Student: The target is a 4Fe-4S domain-containing protein from Eubacteriaceae: MEPIYPTDIYEYLPHSNCKRCGEDNCMAFADKLSKNQANLSSCAPLRLPEQEKNRKAVEALLND

The starting antibody Fv, numbered sequentially along each chain, is: VH: EVQLVESGGGLVQPGGSLRLSCAASGFTISSSNMHWVRQSPGKGLEWVARILMRASDPRYADSVKGRFTISADTSKNTAYLQMNSLRAEDTAIYYCSRYVYRGNYYYIYWGQGTLVTVSS VL: DIQMTQSPILLSASVGDRVTITCRASQDVFIYLAWYQQRTNGSPRLLIYSSDNLASGVPSRFSGSRSGTDFTLTISSLQPEDIADYYCQQVLRLPHTFGAGTKVEIK

This is the structural model for those sequences.
């Protein structure tokens, strides 16, 4: 099984670097997600209804 | 060892179609992402498409959206680029590539390329 | 899209010179930048991955560095076989954009 690629996750994140998830930037959050060291729900902007496709794509990457 | 071999290039008239293949060895494509990149004298190096099977989300450069389709056949460990409605500006050497993560770093493998010429 | 501004377009130097090629990204790409060499009639060859890691089989005279969004490829002592075009590519966000290239020649 191939590892989860943090840049693939990053593609679907908001890129705002708002730090609401507790990380310094969205790339740091993507890296932790790829290592199962963060929870996707911590990204508040990604929970917006208009972000559903992006959220589902990340869920698919993380759920294998 | 990772190897990527492109094939399927050739001469085609404008409006025609062509399917490129990227035979992969040394890894399984079913859980990885695969990319196509092209190089032309006029535009240099240009990213073209990516398949990401785990998310069911193929992506394309704006210049090829609606005309090109990236796909894969896991039983043959091969990625494809179906190119329809070809234009003169699609003339290029087409490469496939694969990114691999090793710890905190990534590495990029490229094939040797296959030439597509779109000319009357 | 992330723009990659590469300079210089043309670099003319003598054998043994230290040469430096720069790429600037229009927004942060973190470490996700690669450098390629392409000789006349050849395919692109990966030189540097993850901004400063030397690819397999690449001579140690090549090195990469990053300062924010500014990336540098250095050849510590230019050799005749280094006559080529050089490109950077960001691989953080789609489309994975390339610099316009730098032609290196011996004067």
């Amino acid at each position: 099984m191939e590892p989860i690629y943090p840049t693939d996750i990053y593609e679907y994140l908001p890129h705002s670097n708002c730090k609401r998830c507790g990380e310094d930037n969205c790339m740091a959050f993507a890296d932790k997600l790829s290592k199962n060291q963060a929870n996707l729900s911590s990204c508040a902007p990604l929970r917006l209804p208009e972000q559903e496709k992006n959220r589902k794509a990340v869920e698919a990457l993380l759920n294998d | 060892e990772v190897q990527l071999v492109e094939s399927g290039g050739g001469l085609v008239q404008p409006g025609g179609s062509l399917r490129l293949s990227c035979a992969a060895s040394g890894f399984t494509i079913s859980s990885s992402n695969m990319h196509w990149v092209r190089q032309s004298p006029g535009k240099g190096l240009e990213w073209v498409a990516r398949i990401l099977m785990r998310a069911s989300d193929p992506r394309y450069a704006d210049s090829v959206k609606g005309r090109f389709t990236i796909s894969a056949d896991t039983s043959k460990n091969t990625a494809y680029l179906q190119m329809n409605s070809l234009r003169a500006e699609d003339t290029a050497i087409y490469y496939c590539s694969r990114y691999v993560y090793r710890g905190n770093y990534y590495y990029i493998y490229w094939g040797q390329g296959t030439l597509v010429t779109v000319s009357s | 899209d992330i723009q990659m501004t590469q300079s210089p377009i043309l670099l003319s130097a003598s054998v043994g010179d230290r040469v430096t090629i720069t790429c600037r990204a229009s927004q942060d790409v973190f470490i996700y930048l690669a450098w390629y060499q392409q000789r006349t009639n050849g395919s692109p060859r990966l030189l540097i991955y993850s901004s400063d890691n030397l690819a397999s089989g690449v001579p140690s005279r090549f090195s990469g560095s990053r300062s924010g969004t500014d990336f540098t490829l250095t050849i510590s002592s230019l050799q005749p076989e280094d006559i080529a075009d050089y490109y950077c590519q960001q691989v953080l966000r789609l489309p994975h954009t390339f610099g316009a290239g730098t032609k290196v020649e011996i004067k």

All structures and binding outcomes here are computer predictions rather than measurements.

Would you expect heavy I108T/light Y32F to loosen the antibody's hold on the target?

Tutor: No, the predicted hold is about the same. Heavy position 108 makes no lasting contact either way. In CDR-L1, light Phe32 lies against target Thr7 and Met27 just as tyrosine does, so the hydroxyl seems dispensable. The parent sequence changes only when a mutant improves on it, so it stays.

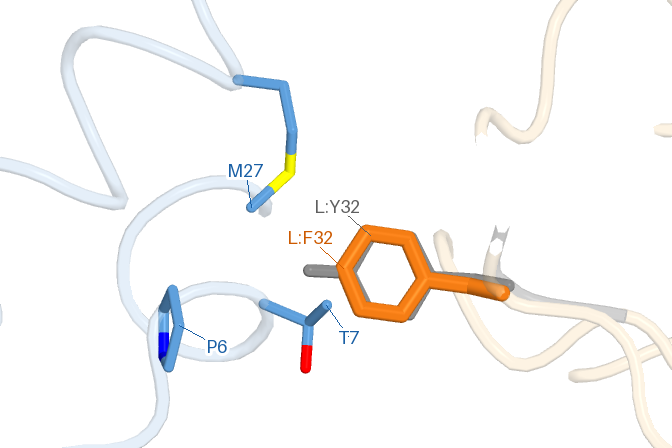
Light Y32F beside target Pro6, Thr7 and Met27, with the old side chain gray, the new one orange and target residues blue. In every panel, a dashed line is a polar contact in that particular model; only those that persist from model to model count as bonds in the text.

Student: Before I order heavy Y99T/light Y32L, does it hurt binding?

Tutor: Yes, predicted binding suffers. Heavy Thr99 in CDR-H3 keeps the backbone hydrogen bond to target Tyr5, and light Leu32 still meets target Thr7 and Met27. The contacts don't explain the drop, though losing either aromatic ring could matter.

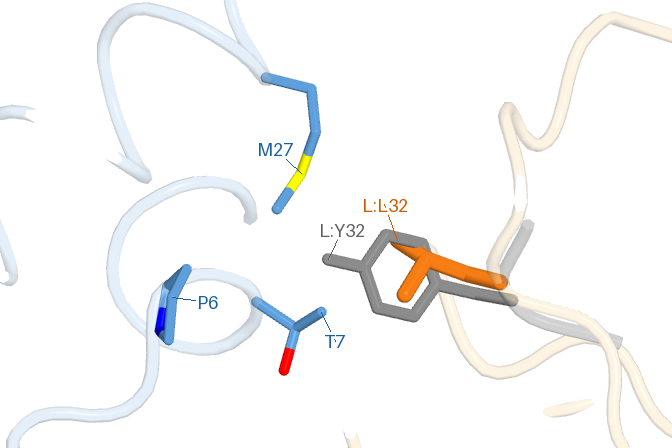
Light Y32L beside target Pro6, Thr7 and Met27.

Student: Is complex formation favoured or disfavoured by heavy A55G/Y101R?

Tutor: Neither, in the prediction. Heavy Ala55 in CDR-H2 rests on target Ala57 and Leu61, whereas glycine only grazes Ala60. Heavy Arg101 trades tyrosine's contacts with target Tyr5 and Pro6 for Pro3, and nears the like-charged Lys35. Heavy Arg54 gains a contact with target Ile4, which may compensate.

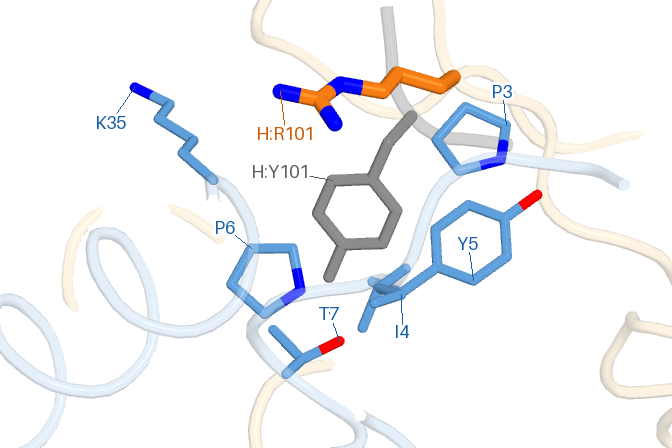
Heavy Y101R beside target Pro3 through Thr7 and Lys35.

Student: Does light Y32F/V91H leave affinity intact?

Tutor: No, predicted affinity rises sharply, and this becomes the parent sequence. Light Phe32 keeps target Thr7 and Met27, while light His91 in CDR-L3 only brushes Thr7, as valine does. The gains lie elsewhere: a backbone hydrogen bond from heavy Tyr101 to target Tyr5, and a salt bridge from light Arg93 to target Glu11. Since Y32F appears in a neutral mutant, I suspect histidine helps indirectly, but it isn't tested alone.

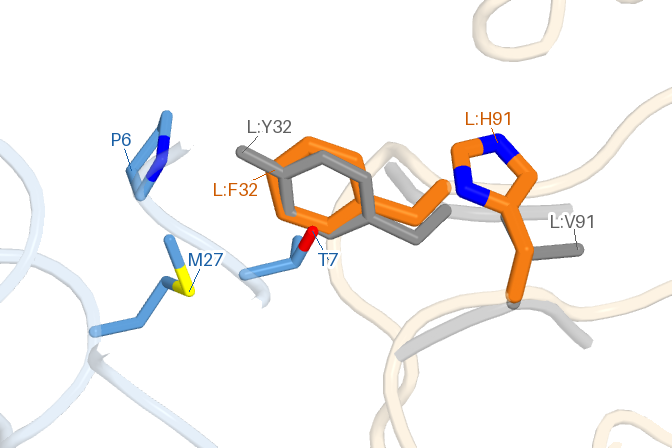
Light Y32F/V91H beside target Pro6, Thr7 and Met27.

Student: For heavy S31R/L52I, which way does binding move?

Tutor: Downward, by prediction. Heavy Arg31 in CDR-H1 makes fuller contact with target Glu2 than serine does, and heavy Ile52 still meets target Asp8 and Leu61. But heavy Arg54 and Ala55 lose their packing against target Leu61 and Ala57, respectively. Isoleucine's branch near the backbone may unsettle CDR-H2, though either mutation could be responsible.

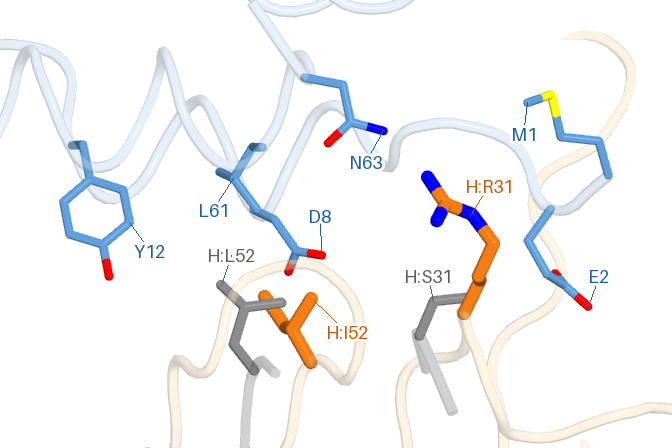
Heavy S31R/L52I beside target Glu2, Asp8, Tyr12 and Leu61.

Student: Would you expect heavy N104S/light F30L to loosen the hold?

Tutor: Yes, the modelled hold loosens greatly. The shorter heavy Ser104 loses asparagine's hydrogen bond to target Lys35. Light Phe30 covers target Asn25 and Met27, but leucine reaches only Met27. That patch may need a broad, flat ring.

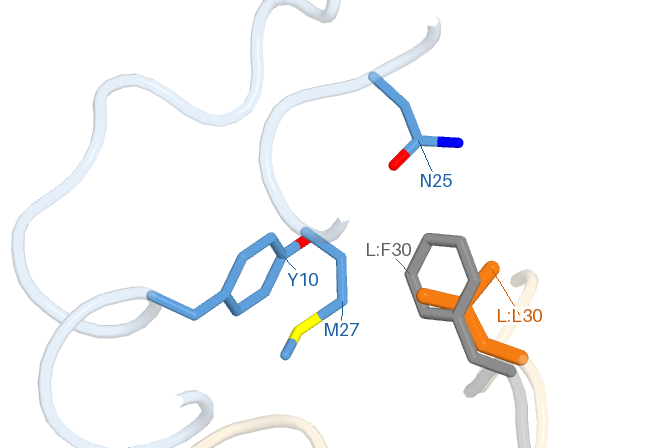
Light F30L beside target Tyr10, Asn25 and Met27.

Student: If I order heavy D57Y/light R93G, am I hurting binding?

Tutor: Yes, severely, the predictions say. Heavy Asp57 hydrogen-bonds to target Tyr12 and lies against it, whereas the bulkier tyrosine hardly reaches it. Light Arg93 packs against target Tyr10 and His15, hydrogen-bonds to His15 and pairs with Glu11. Glycine has no side chain for any of that. Both losses plausibly contribute.

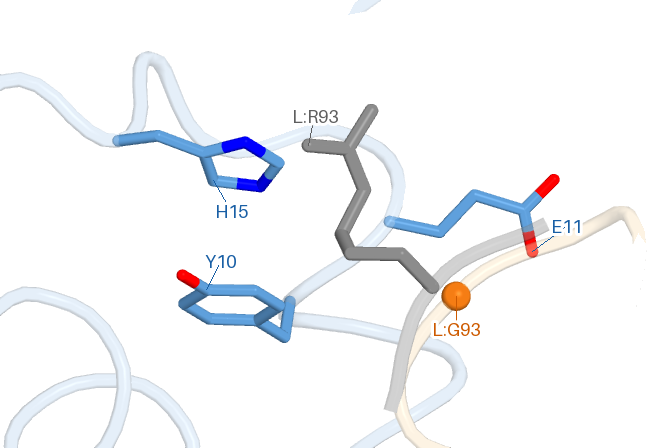
Light R93G beside target Tyr10, Glu11 and His15.

Student: Does heavy V100W/light L94K favour or disfavour the complex?

Tutor: It is predicted to disfavour it strongly. Heavy position 100 stays marginal, skimming target Glu2 instead of Tyr5. Light Lys94 forms salt bridges with target Asp8 and Glu11, but gives up leucine's packing and backbone hydrogen bond with Glu11. The new charge pairs may not repay the cost of shedding water, or tryptophan may distort CDR-H3.

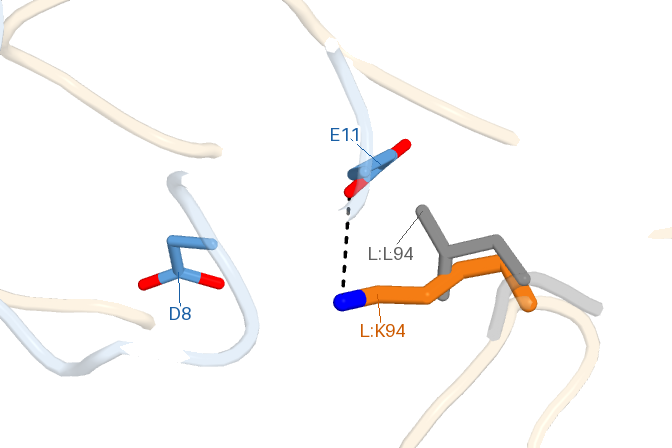
Light L94K beside target Asp8 and Glu11.

Student: Does affinity survive light F30T/L92E?

Tutor: No, computed affinity falls steeply. Light Thr30 abandons target Asn25 and Met27. Light Glu92 replaces leucine's packing on target Tyr10 with hydrogen bonds to Tyr10 and His15. The antibody also shifts, so heavy Leu52 and Arg54 lose contacts with target Leu61, and heavy Arg59 loses its salt bridge to target Glu11. Local polar gains apparently cannot offset that disruption.

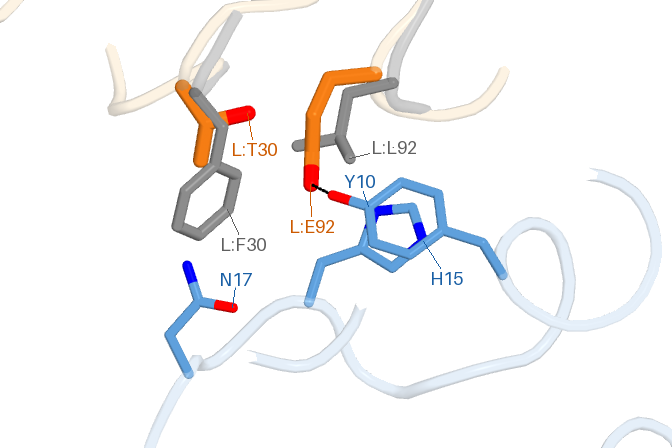
Light F30T/L92E beside target Tyr10, His15 and Asn17, with the old binder laid onto the new pose.

Student: What direction does binding take with heavy R50K/light F32N?

Tutor: Predicted binding deteriorates. Heavy Lys50 gains a salt bridge to target Asp8, which arginine only skirts in the parent sequence. But the small, polar light Asn32 loses target Met27 and scarcely meets Thr7. Losing that nonpolar cover is a likely cost.

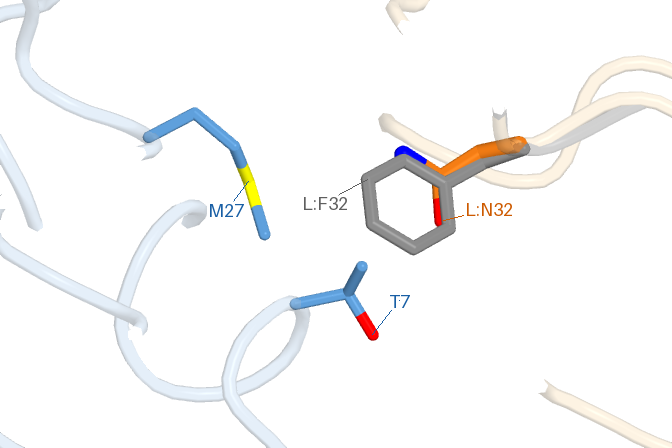
Light F32N beside target Thr7 and Met27.

Student: Would you expect heavy S32D/M53I to loosen the hold?

Tutor: No, the predicted hold tightens, making this the parent sequence. Heavy Asp32 gives up serine's hydrogen bond to target Glu2 and sits near the like-charged Asp8, while heavy position 53 has no stable contact either way. Neither explains the gain directly.

CDR-H3 does rearrange its contacts. It loses hydrogen bonds to target Tyr5 and Lys35, but heavy Tyr99 and Tyr101 now pack against those residues, respectively, and heavy Arg102 forms a salt bridge with target Glu2. The benefit may come from there.

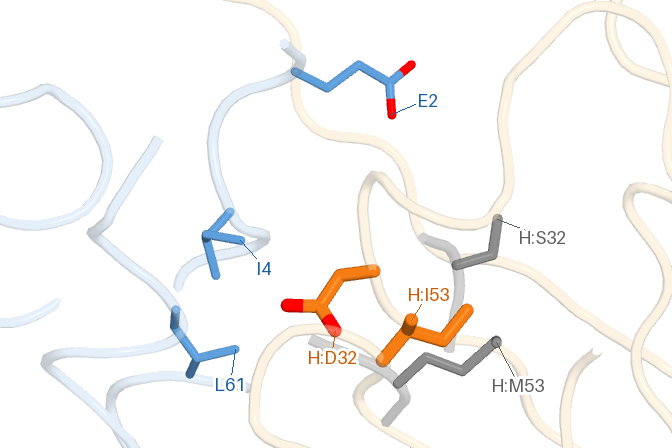
Heavy S32D/M53I beside target Glu2, Ile4 and Leu61.

Student: Before light R93Q/L94Q goes on the order sheet, does it hurt binding?

Tutor: Yes, modelled binding weakens. Light Gln93, shorter than arginine and uncharged, loses target Tyr10, Glu11 and His15. Light Gln94 hydrogen-bonds to target Glu11 but lacks leucine's packing. Heavy Arg50 picks up a salt bridge to that glutamate, apparently too little to compensate.

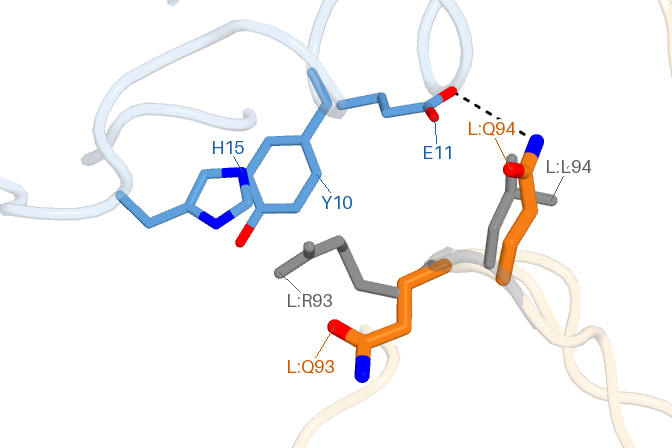
Light R93Q/L94Q beside target Tyr10, Glu11 and His15.

Student: Is the complex favoured or disfavoured by heavy L52I/light F30S?

Tutor: Disfavoured, in the prediction. Heavy Leu52 now spans target Asp8, Tyr12 and Leu61, and isoleucine keeps only Asp8. Light Ser30 loses target Asn25 and just grazes Met27. Both changes thin the packing, so I can't single one out.

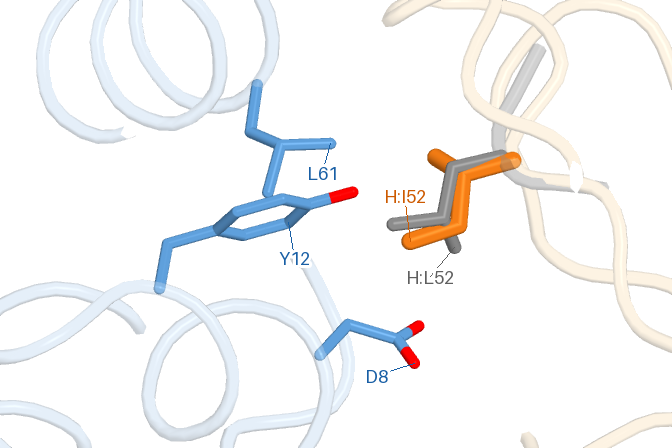
Heavy L52I beside target Asp8, Tyr12 and Leu61.

Student: Does light F32Y/H91V leave affinity intact?

Tutor: No, restoring these starting residues lowers predicted affinity. In the current parent sequence, light Phe32 covers target Tyr5, Pro6, Thr7 and Met27, and light His91 both packs against and hydrogen-bonds to Tyr5. Tyrosine keeps only Thr7 and Met27, and valine makes just a backbone hydrogen bond to Thr7. The pair's value now seems to lie in enclosing target Tyr5.

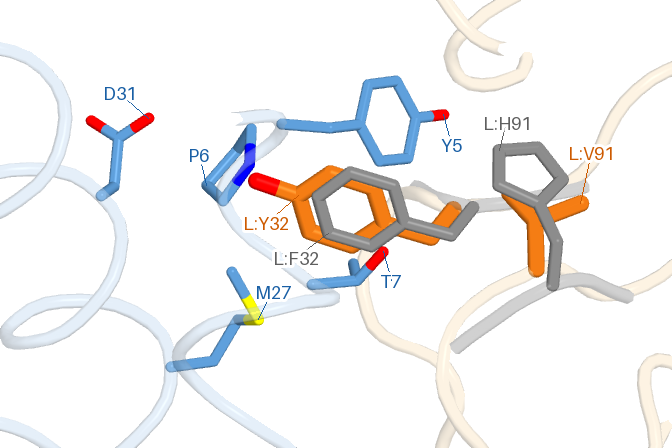
Light F32Y/H91V beside target Tyr5, Pro6, Thr7, Met27 and Asp31.

Student: For heavy Y99F/G103D, does binding go up or down?

Tutor: There is no clear predicted change. Heavy Phe99 lies against target Tyr5 as tyrosine does, suggesting the ring is enough. Heavy Gly103 has only a glancing contact with target Lys35, and aspartate forms no lasting charge pair there.

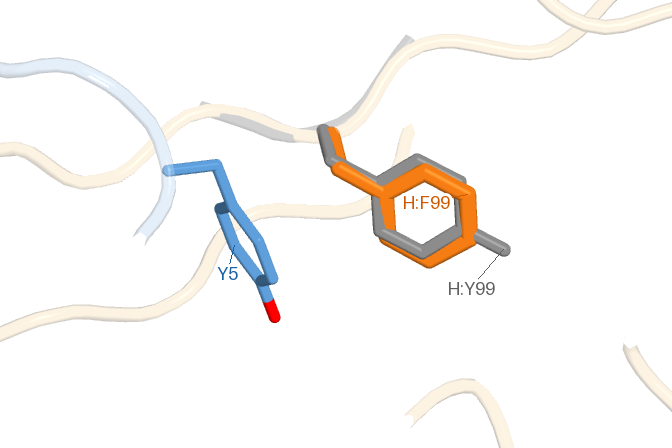
Heavy Y99F beside target Tyr5.

Student: Would you expect heavy R50N/Y99I to loosen the hold?

Tutor: Yes, the computed hold is far looser. The short heavy Asn50 loses arginine's hydrogen bond to target Tyr12, and heavy Ile99 hardly meets target Tyr5. Heavy Arg98 also loses its salt bridge to target Glu2. Reach at 50 and a ring at 99 may both matter.

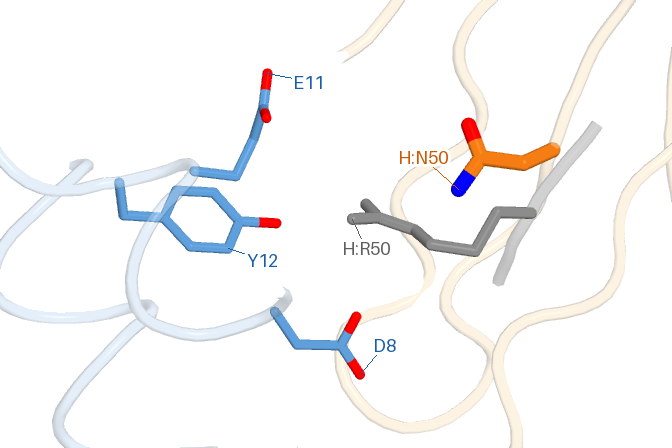
Heavy R50N beside target Asp8, Glu11 and Tyr12.

Student: Would ordering light F30Y/L94M cost me any binding?

Tutor: No, it is predicted to be essentially neutral. Light Tyr30 covers target Asn25 and Met27 as phenylalanine does. Light Met94 loses the backbone hydrogen bond to target Glu11 but keeps the packing. Preserving a ring and a nonpolar chain seems sufficient.

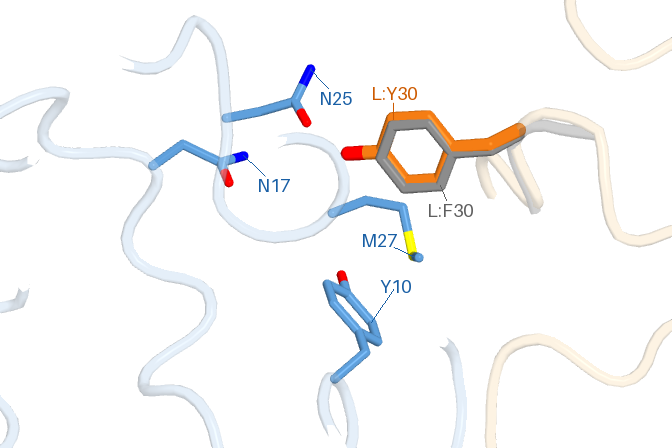
Light F30Y beside target Tyr10, Asn17, Asn25 and Met27.

Student: Which design comes out best overall?

Tutor: The one carrying heavy S32D/M53I and light Y32F/V91H, with a confidently modelled interface and far better predicted binding than the start: VH: EVQLVESGGGLVQPGGSLRLSCAASGFTISSDNMHWVRQSPGKGLEWVARILIRASDPRYADSVKGRFTISADTSKNTAYLQMNSLRAEDTAIYYCSRYVYRGNYYYIYWGQGTLVTVSS VL: DIQMTQSPILLSASVGDRVTITCRASQDVFIFLAWYQQRTNGSPRLLIYSSDNLASGVPSRFSGSRSGTDFTLTISSLQPEDIADYYCQQHLRLPHTFGAGTKVEIK

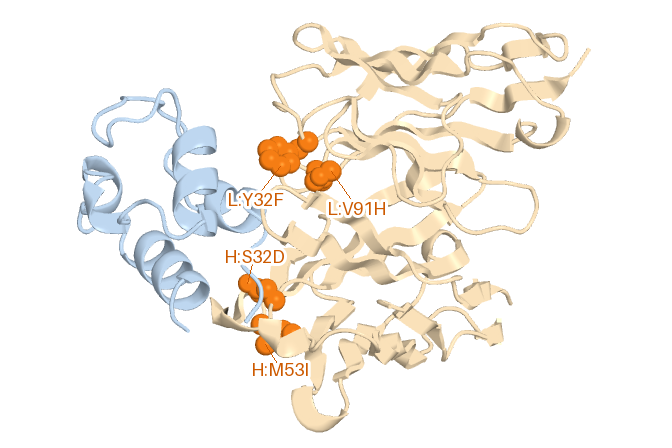
The final complex, with the target pale blue, the binder pale orange and side chains that differ from the start as orange spheres.

Student: So what does this target want from a binder?

Tutor: The mutations come in pairs, so single positions are inferences, but the predictions favour rings around target Tyr5 and Pro6: light Phe32 and His91, heavy Tyr101 and Tyr106, and tyrosine or phenylalanine at heavy 99. Target Asn25 and Met27 suit phenylalanine or tyrosine at light 30.

Around target Tyr10, Glu11 and His15, they favour light Leu92, light Arg93, leucine or methionine at light 94, and heavy Arg59. Target Tyr12 takes hydrogen bonds from heavy Arg50 and Asp57, while heavy Leu52 spans it and target Leu61. Heavy Arg98 and Arg102 pair with target Glu2. Heavy Asp32 and Ile53 are worth keeping together, though their benefit seems indirect.

The predictions discourage replacing the rings at light 30, light 32 or heavy 99 with nonaromatic side chains, shortening heavy Arg50 or light Arg93, putting isoleucine at heavy 52, and trading established packing for new salt bridges or hydrogen bonds.